# Mutating a minibinder against SpoVG

The target is the bacterial putative septation protein SpoVG.

Target sequence: MQITDVRIKLLNIDNRLKAIASVTFDDEIVIHDIKVIEGEEGLFLAMPSRKVGNDRYRDIAHPISSPAREKIETAVINKYNEEFEKQSSVETEPVTEENMETAENENE

Starting binder sequence: EEEEDEEDYEENMKILMELMNQLSDEDYKKAAKEIRKEFKAAIENGGYYADFQIIKDVLKEFANR

A model of the two together, with the target as the first chain:
Amino acid sequence: MQITDVRIKLLNIDNRLKAIASVTFDDEIVIHDIKVIEGEEGLFLAMPSRKVGNDRYRDIAHPISSPAREKIETAVINKYNEEFEKQSSVETEPVTEENMETAENENE
Amino acid sequence: EEEEDEEDYEENMKILMELMNQLSDEDYKKAAKEIRKEFKAAIENGGYYADFQIIKDVLKEFANR
Repeated sequence: MQITDVRIKLLNIDNRLKAIASVTFDDEIVIHDIKVIEGEEGLFLAMPSRKVGNDRYRDIAHPISSPAREKIETAVINKYNEEFEKQSSVETEPVTEENMETAENENE
Repeated sequence: EEEEDEEDYEENMKILMELMNQLSDEDYKKAAKEIRKEFKAAIENGGYYADFQIIKDVLKEFANR
């Protein structure tokens, strides 16, 4: 099983829910709605789920071994960090040339 | 309902955000640590688990304290 694509939709940086991800396996199957969540010692993921009863949920898909879960987490978290850095770079380059004085634009 | 302007494409995402907002930063850190512990145990229990169920139940438990 190889992860062949990861796509990230960044959310508000003030949320503990940081992003929504989609992961493609072997260029053949995509899993949507994977949630990237801030934890105590870094990010972790929640697999997509559906409601199956009153206050009861079941994953649509999830890893069934620790190596598989770690593989998915590593790929998603690496892509999240990459996309977060791109968001910062885009603000400095195409539209606003100056941000030395404003320090990074700001959220600020 | 003045907050209707924010689009939310999934009800599960709204539920998580509401529960997370009920916890202080300190309580959330404890809850997140418990969630990671539960994820580990669930994998060892044969893979019949739901991440969202675990997260929701743990967040609710801490919010009720």

Every structure, gain, loss and neutral effect here is a computational estimate rather than a measurement.

## Trial 1: L to Y at position 23, S to N at 24, F to W at 39, F to I at 52

Q: With the starting design as the reference, is this variant predicted to be affinity-enhancing, affinity-reducing or neutral?

A: Strongly affinity-reducing. In the reference, loop residues L23 and S24 lie by target R16, F39 in helix 2 rests on target F44 and R69, and F52 in helix 3 meets target S49 and Y57. The variant cannot be placed reliably, so its contacts offer no explanation.

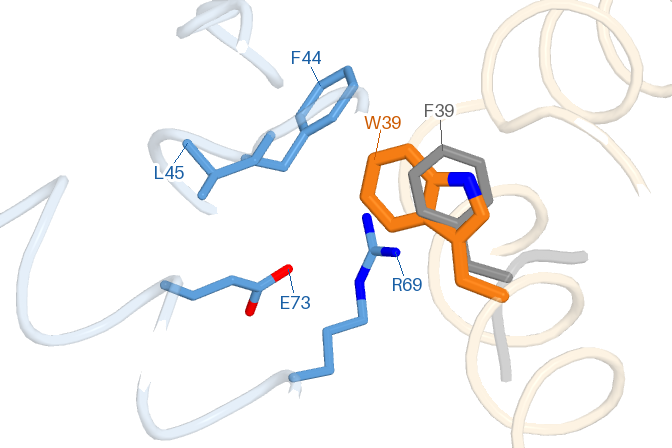
F to W at position 39, with the old side chain gray, the new one orange and target F44, L45, R69 and E73 blue. These views use one predicted model apiece and draw its polar contacts as dashes; the text goes by what most predictions agree on, which may be fewer bonds.

## Trial 2: Y to D at position 9, A to K at 32, I to E at 43

Q: If built, would this variant be expected to outbind the reference?

A: Probably not; it would fall short. Binder Y9 has no lasting contact, while in helix 2, A32 fits against target G39 and I43 against target S65 and R69. Lysine might crowd the alanine's site, but the variant's binding mode is too uncertain to tell.

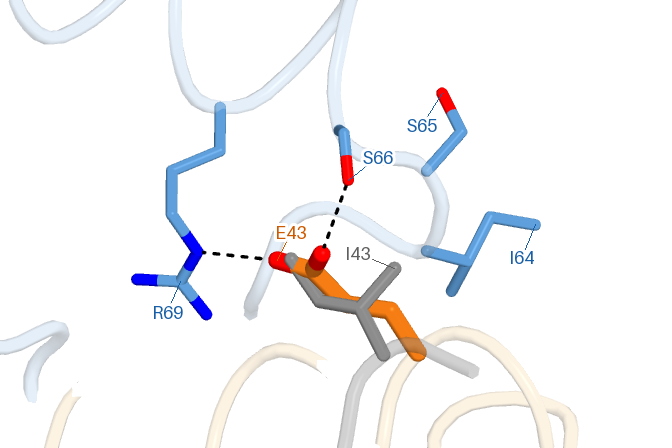
I to E at position 43, beside target S65 and R69.

## Trial 3: S to G at position 24, Y to W at 28, Q to M at 53

Q: Do these mutations compromise predicted recognition of the target?

A: No, recognition is essentially unaffected. In helix 2, W28 keeps the tyrosine's packing against target R16 and its hydrogen bond to the target E38 backbone, and also reaches target I37. Another aromatic hydrogen-bond donor apparently serves here. In helix 3, M53 trades hydrogen bonds for packing against target R56 and Y57, while loop residue 24 remains peripheral.

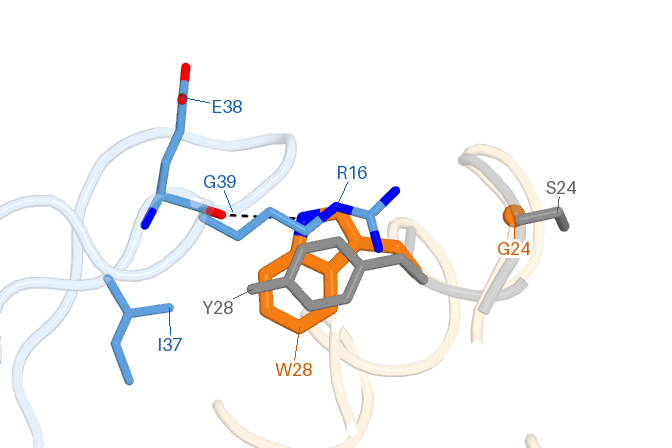
Y to W at position 28 and S to G at 24, with target R16, I37 and E38.

## Trial 4: Y to H at position 28, F to G at 39

Q: What does this pair do to the computed strength of the complex?

A: It weakens it greatly, leaving no dependable docked structure. The shorter histidine may miss the target E38 backbone. Glycine removes the ring lying against target F44 and R69 and could loosen helix 2. Either mutation might be responsible.

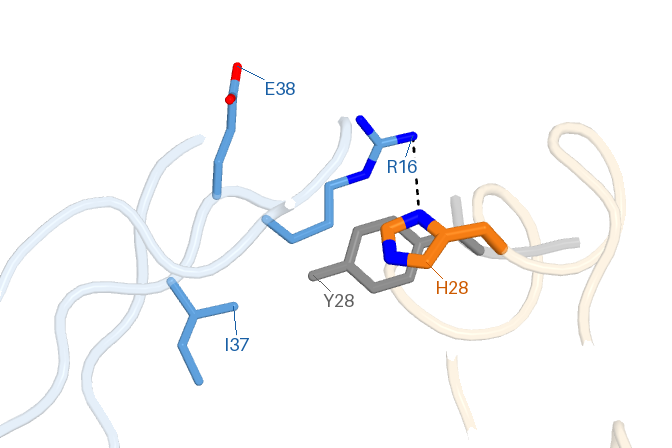
Y to H at position 28, near target R16, I37 and E38.

## Trial 5: E to G at position 2, Y to E at 49

Q: What's the likely effect of these mutations?

A: Likely no real change in predicted binding. Binder position 2 stays outside the interface. Loop residue Y49 engages target H62, P63 and R69, whereas glutamate only grazes target D59. The contacts do not explain why that loss costs so little.

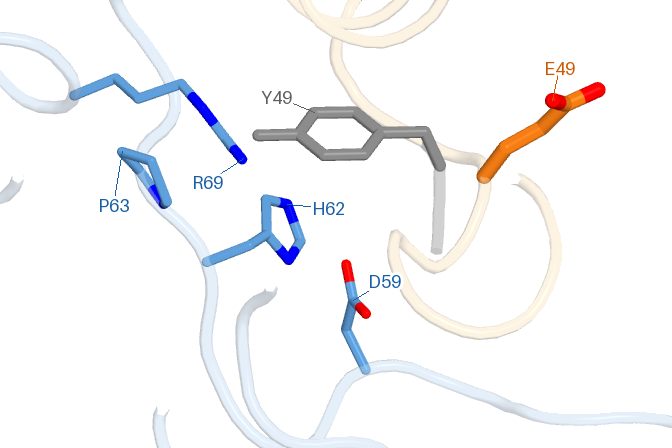
Y to E at position 49, among target D59, H62, P63 and R69.

## Trial 6: L to A at position 16, F to Y at 39, Y to F at 49, Q to N at 53

Q: Is the predicted effect on affinity enhancing, reducing or neutral?

A: Neutral. In helix 1, A16 no longer reaches target K35. Binder F49 keeps target H62 but, lacking a hydroxyl, loses hydrogen bonds to target P63 and R69. Binder Y39 gains a hydrogen bond to the target L45 backbone, and N53 retains one to that of Y57. Gains and losses may cancel.

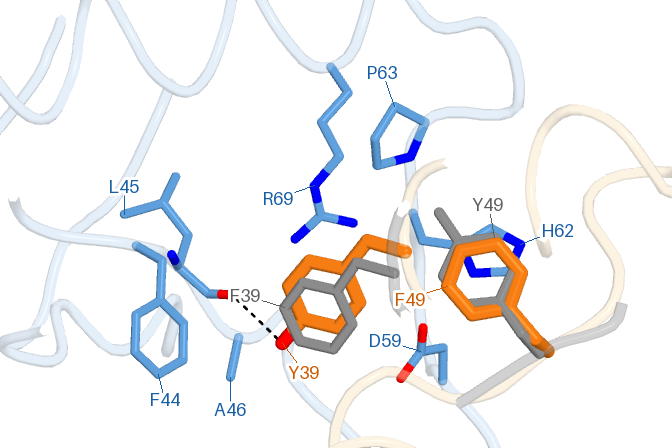
Y to F at position 49 and F to Y at 39, with target L45, H62, P63 and R69.

## Trial 7: Y to L at position 9, N to Q at 12

Q: Assuming this variant were built, would it beat the reference at binding?

A: Most likely yes, by prediction, and it becomes the reference. Both mutations lie in helix 1. Leucine settles against target I20 and D33, where tyrosine has no stable partner. Glutamine keeps the hydrogen bond to the target S49 backbone, adds one to target K35 and packs against target Y57, plausibly through its longer reach. Nearby, binder D8 and E11 engage target K51. The credit belongs to the pair.

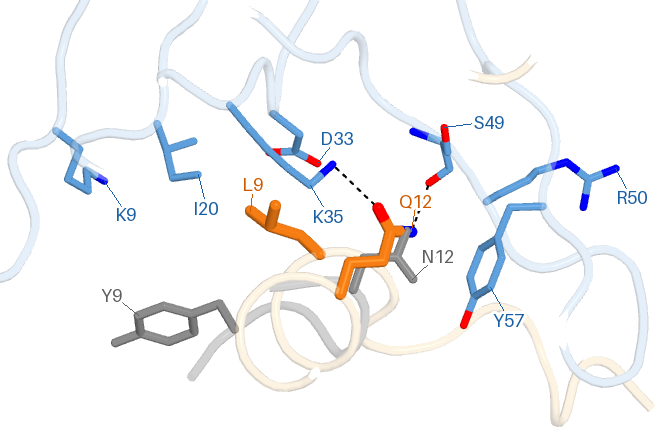
N to Q at position 12 and Y to L at 9, facing target I20, D33, K35 and S49.

## Trial 8: E to R at position 11, Q to A at 53

Q: Does modelled recognition of the target suffer from these mutations?

A: No, it stays about level. In helix 1, R11 turns a salt bridge with target K51 into a meeting of positive charges. Binder A53 touches target Y57 but gives up the glutamine's hydrogen bonds to the target backbone. Neither polar interaction seems essential.

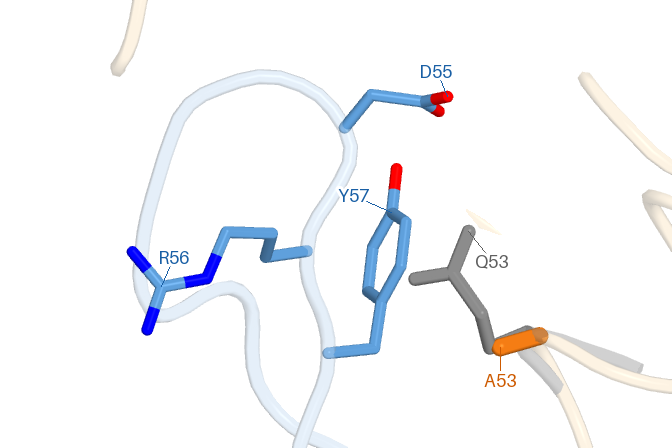
Q to A at position 53, beside target D55, R56 and Y57.

## Trial 9: Q to Y at position 12, F to Y at 39

Q: What do these tyrosines do to the predicted strength of the complex?

A: They weaken it. Binder Y12 still lies against target K35 and S49 but hydrogen-bonds to neither. Binder Y39 keeps its packing and bonds to the target L45 backbone. Since Y39 is tolerated in trial 6, losing the glutamine is the likelier cause.

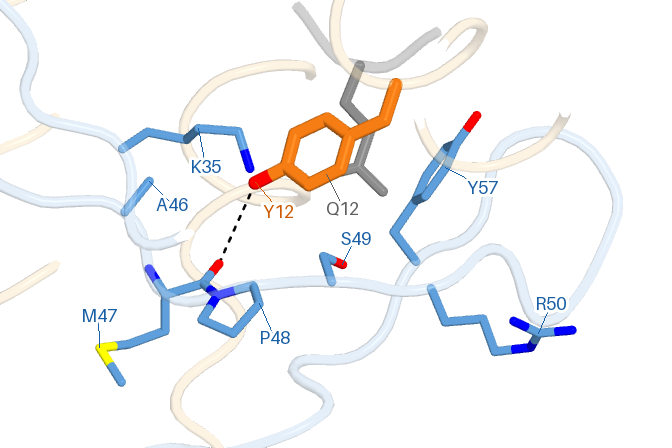
Q to Y at position 12, near target K35, S49 and Y57.

## Trial 10: D to F at position 8, M to F at 17, Y to R at 28

Q: What effect are these mutations likely to have?

A: A large loss in predicted binding. In helix 1, F8 forfeits the hydrogen bond to the target K51 backbone, while F17 shifts from target N15 to D14, R16 and L17. Binder R28 forms a salt bridge with target E40, but loses the target E38 backbone bond and brings positive charge beside target R16. The new contacts apparently cannot compensate.

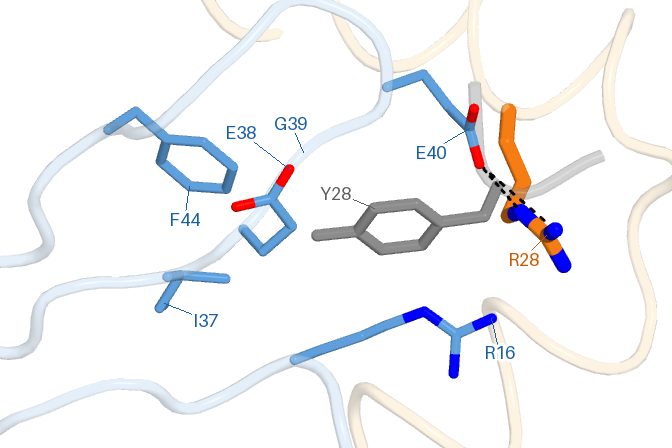
Y to R at position 28, with target R16, E38 and E40.

## Trial 11: M to I at position 17, I to D at 43

Q: Would a prediction class this variant as affinity-enhancing, affinity-reducing or neutral?

A: Neutral. Binder I17 touches target L17 as well as N15. Binder D43 stays against target S65 and R69 and forms a salt bridge with the arginine. The cost of stripping water from those charges may offset their attraction.

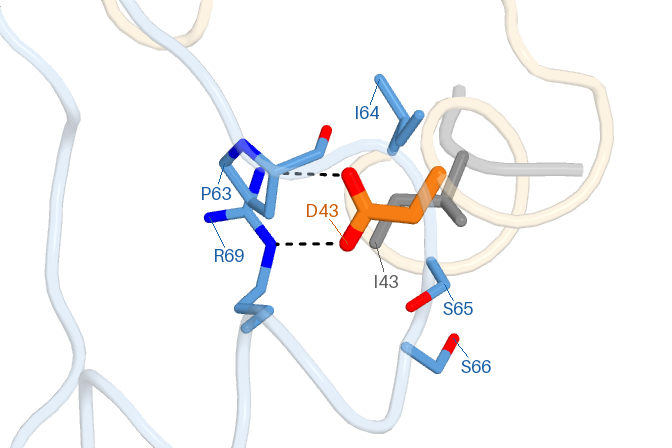
I to D at position 43, beside target S65 and R69.

## Trial 12: L to V at position 16, F to L at 52

Q: Once built, would this variant be expected to bind better than the reference?

A: Probably not; it would fall far short. Binder V16 loses target K35, and L52 leaves target Y57, merely brushing target S49. Binder D8 and L9 also lose contacts. Alanine at position 16 is tolerated in trial 6, so suspicion falls on the missing ring at 52, although valine also suits helices less well.

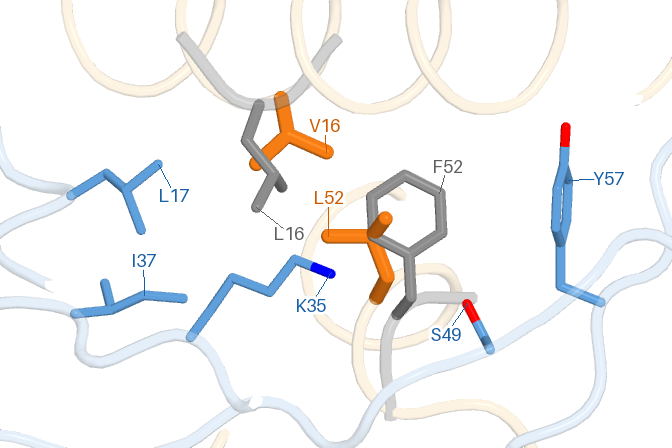
F to L at position 52 and L to V at 16, with target K35, S49 and Y57.

## Trial 13: E to L at position 4, L to K at 23, Y to F at 28

Q: Is predicted recognition of the target compromised here?

A: Yes, severely, and no trustworthy binding mode emerges. Binder E4 has no regular partner to lose. Phenylalanine lacks the hydroxyl for bonding to the target E38 backbone, and lysine could repel target R16, but both explanations remain conjecture.

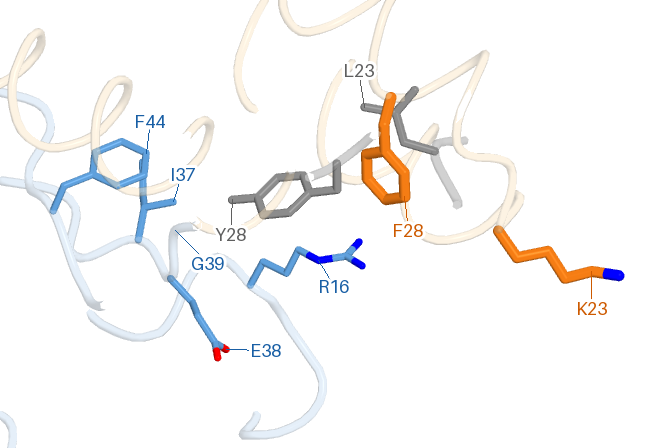
Y to F at position 28 and L to K at 23, overlaid on the reference pose near target R16 and E38.

## Trial 14: E to Q at position 4, Q to Y at 12, L to S at 23, D to Y at 25

Q: How does this set change the modelled strength of the complex?

A: It weakens it sharply, and the binder's placement becomes uncertain. The mutations remove the amide that bonds to target K35 and S49 and the carboxylate that pairs with target R16. Either loss could matter, as could serine in the adjoining binder loop.

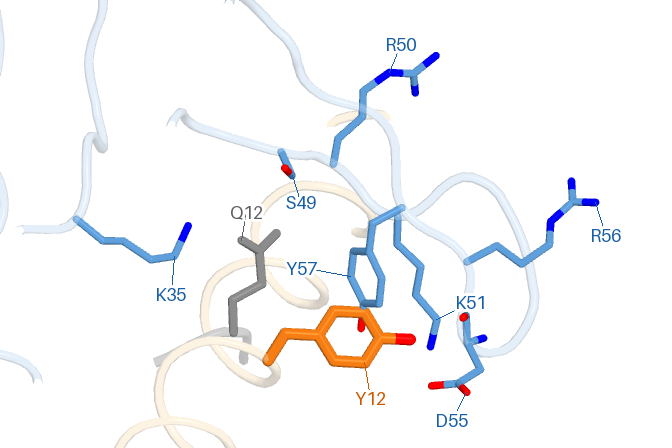
Q to Y at position 12, overlaid on the reference pose near target K35 and S49.

## Trial 15: D to E at position 8, F to Q at 39, A to S at 50

Q: What's the likely result of this combination?

A: Likely a gain in predicted binding, making this the new reference. The longer E8 keeps the aspartate's contacts and adds packing against target K51. Binder Q39 exchanges aromatic packing for a hydrogen bond to the target L45 backbone, and loop residue S50 offers its hydroxyl to target D59. Binder R36 gives up bonds to the target backbone and pairs with target E73. Better polar matching may explain the gain, though no mutation is isolated.

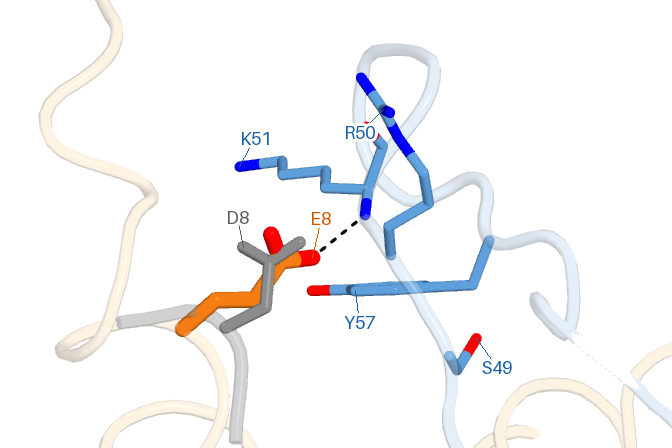
D to E at position 8, beside target R50 and K51.

## Trial 16: Q to L at position 12, L to Q at 23, G to Y at 47, F to R at 52

Q: Is this variant computed to be affinity-enhancing, affinity-reducing or neutral?

A: Affinity-reducing. Nonpolar L12 touches target K51 but cannot reproduce the hydrogen bonds to target K35 and S49, and binder E8 disengages. Loop residue Y47 finds no steady partner. New hydrogen bonds from the binder's Q23 backbone to target R16, and from R52 to target Y57, seem insufficient.

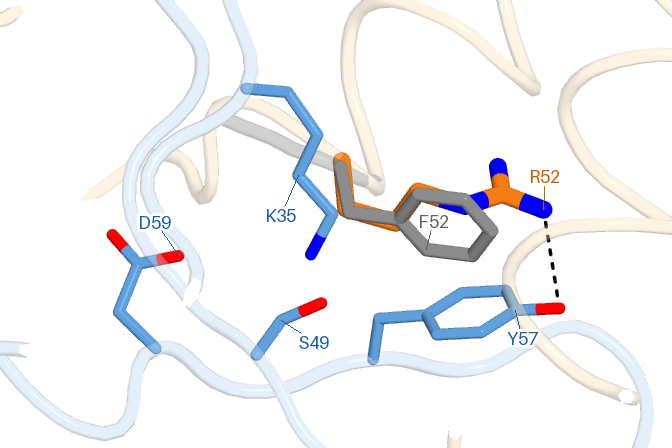
F to R at position 52, near target S49 and Y57.

## Trial 17: M to G at position 17, Y to L at 28

Q: If made, would this variant be expected to surpass the reference in binding?

A: Probably not; it would trail badly. Glycine abandons target N15 and L17 and may destabilize helix 1. Leucine still meets target R16 but cannot hydrogen-bond to the target E38 backbone. Both could loosen the hold on the same target loop.

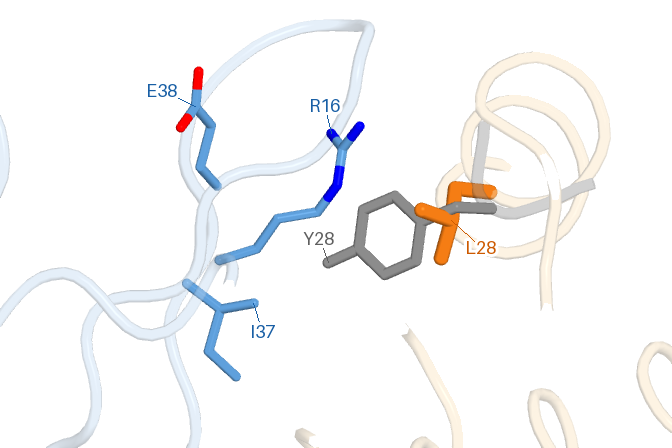
Y to L at position 28, with target R16, I37 and E38.

## Trial 18: E to G at position 1, M to I at 17, E to R at 38, K to E at 60

Q: Do these mutations compromise computed recognition of the target?

A: No, recognition improves, and this variant becomes the reference. Binder positions 1 and 38 stay clear of the target, and I17 meets target N15 and L17 just as methionine does. In helix 3, E60 even replaces a salt bridge to target D55 with neighboring negative charges. The contacts do not account for the gain.

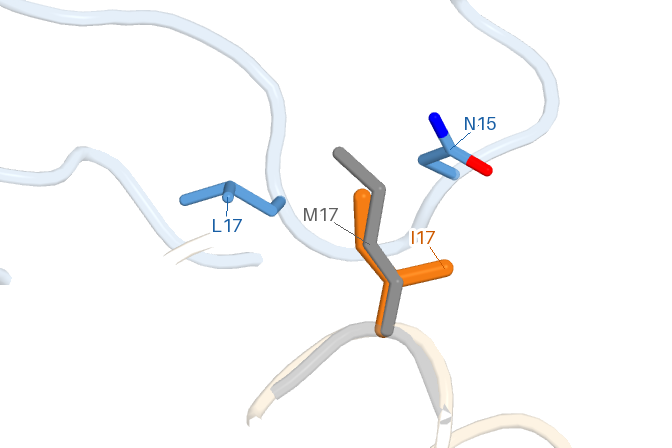
M to I at position 17, against target N15 and L17.

## The resulting design

The trial 18 variant is the best overall, carrying the mutations of trials 7, 15 and 18. It is predicted to bind far better than the starting design.

Final sequence: GEEEDEEELEEQMKILIELMNQLSDEDYKKAAKEIRKRQKAAIENGGYYSDFQIIKDVLEEFANR

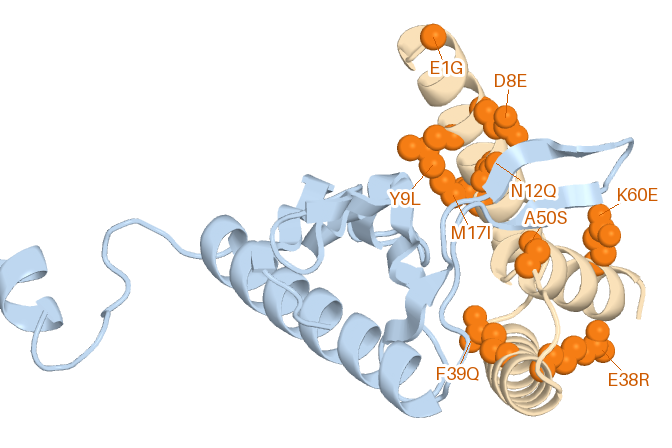
The final complex, with the target pale blue, the binder pale orange and side chains that differ from the start as orange spheres.

## What this target wants from a binder

Because the mutations come in groups, preferences at single positions are inferences. Along helix 1, the predictions favor glutamate at 8 beside target R50 and K51, leucine at 9 against target I20, and glutamine at 12 to hydrogen-bond with target K35 and S49. Nonpolar side chains at 13 and 17 cover target L17.

In helix 2, they favor an aromatic hydrogen-bond donor at 28, tyrosine or tryptophan, spanning target R16 and the E38 backbone. The best design also pairs binder D25 with target R16, and uses polar Q39 and S50 to reach target L45 and D59. In helix 3, phenylalanine at 52 is favored against target Y57, beside the untested salt bridge from binder D51 to target R69.

Binder positions 11, 49 and 53 appear forgiving, and extra salt bridges do not reliably help. The predictions disfavor every combination that replaces binder Q12, L23 or F52, puts glycine at 17 or 39, or gives position 28 histidine, arginine, phenylalanine or leucine.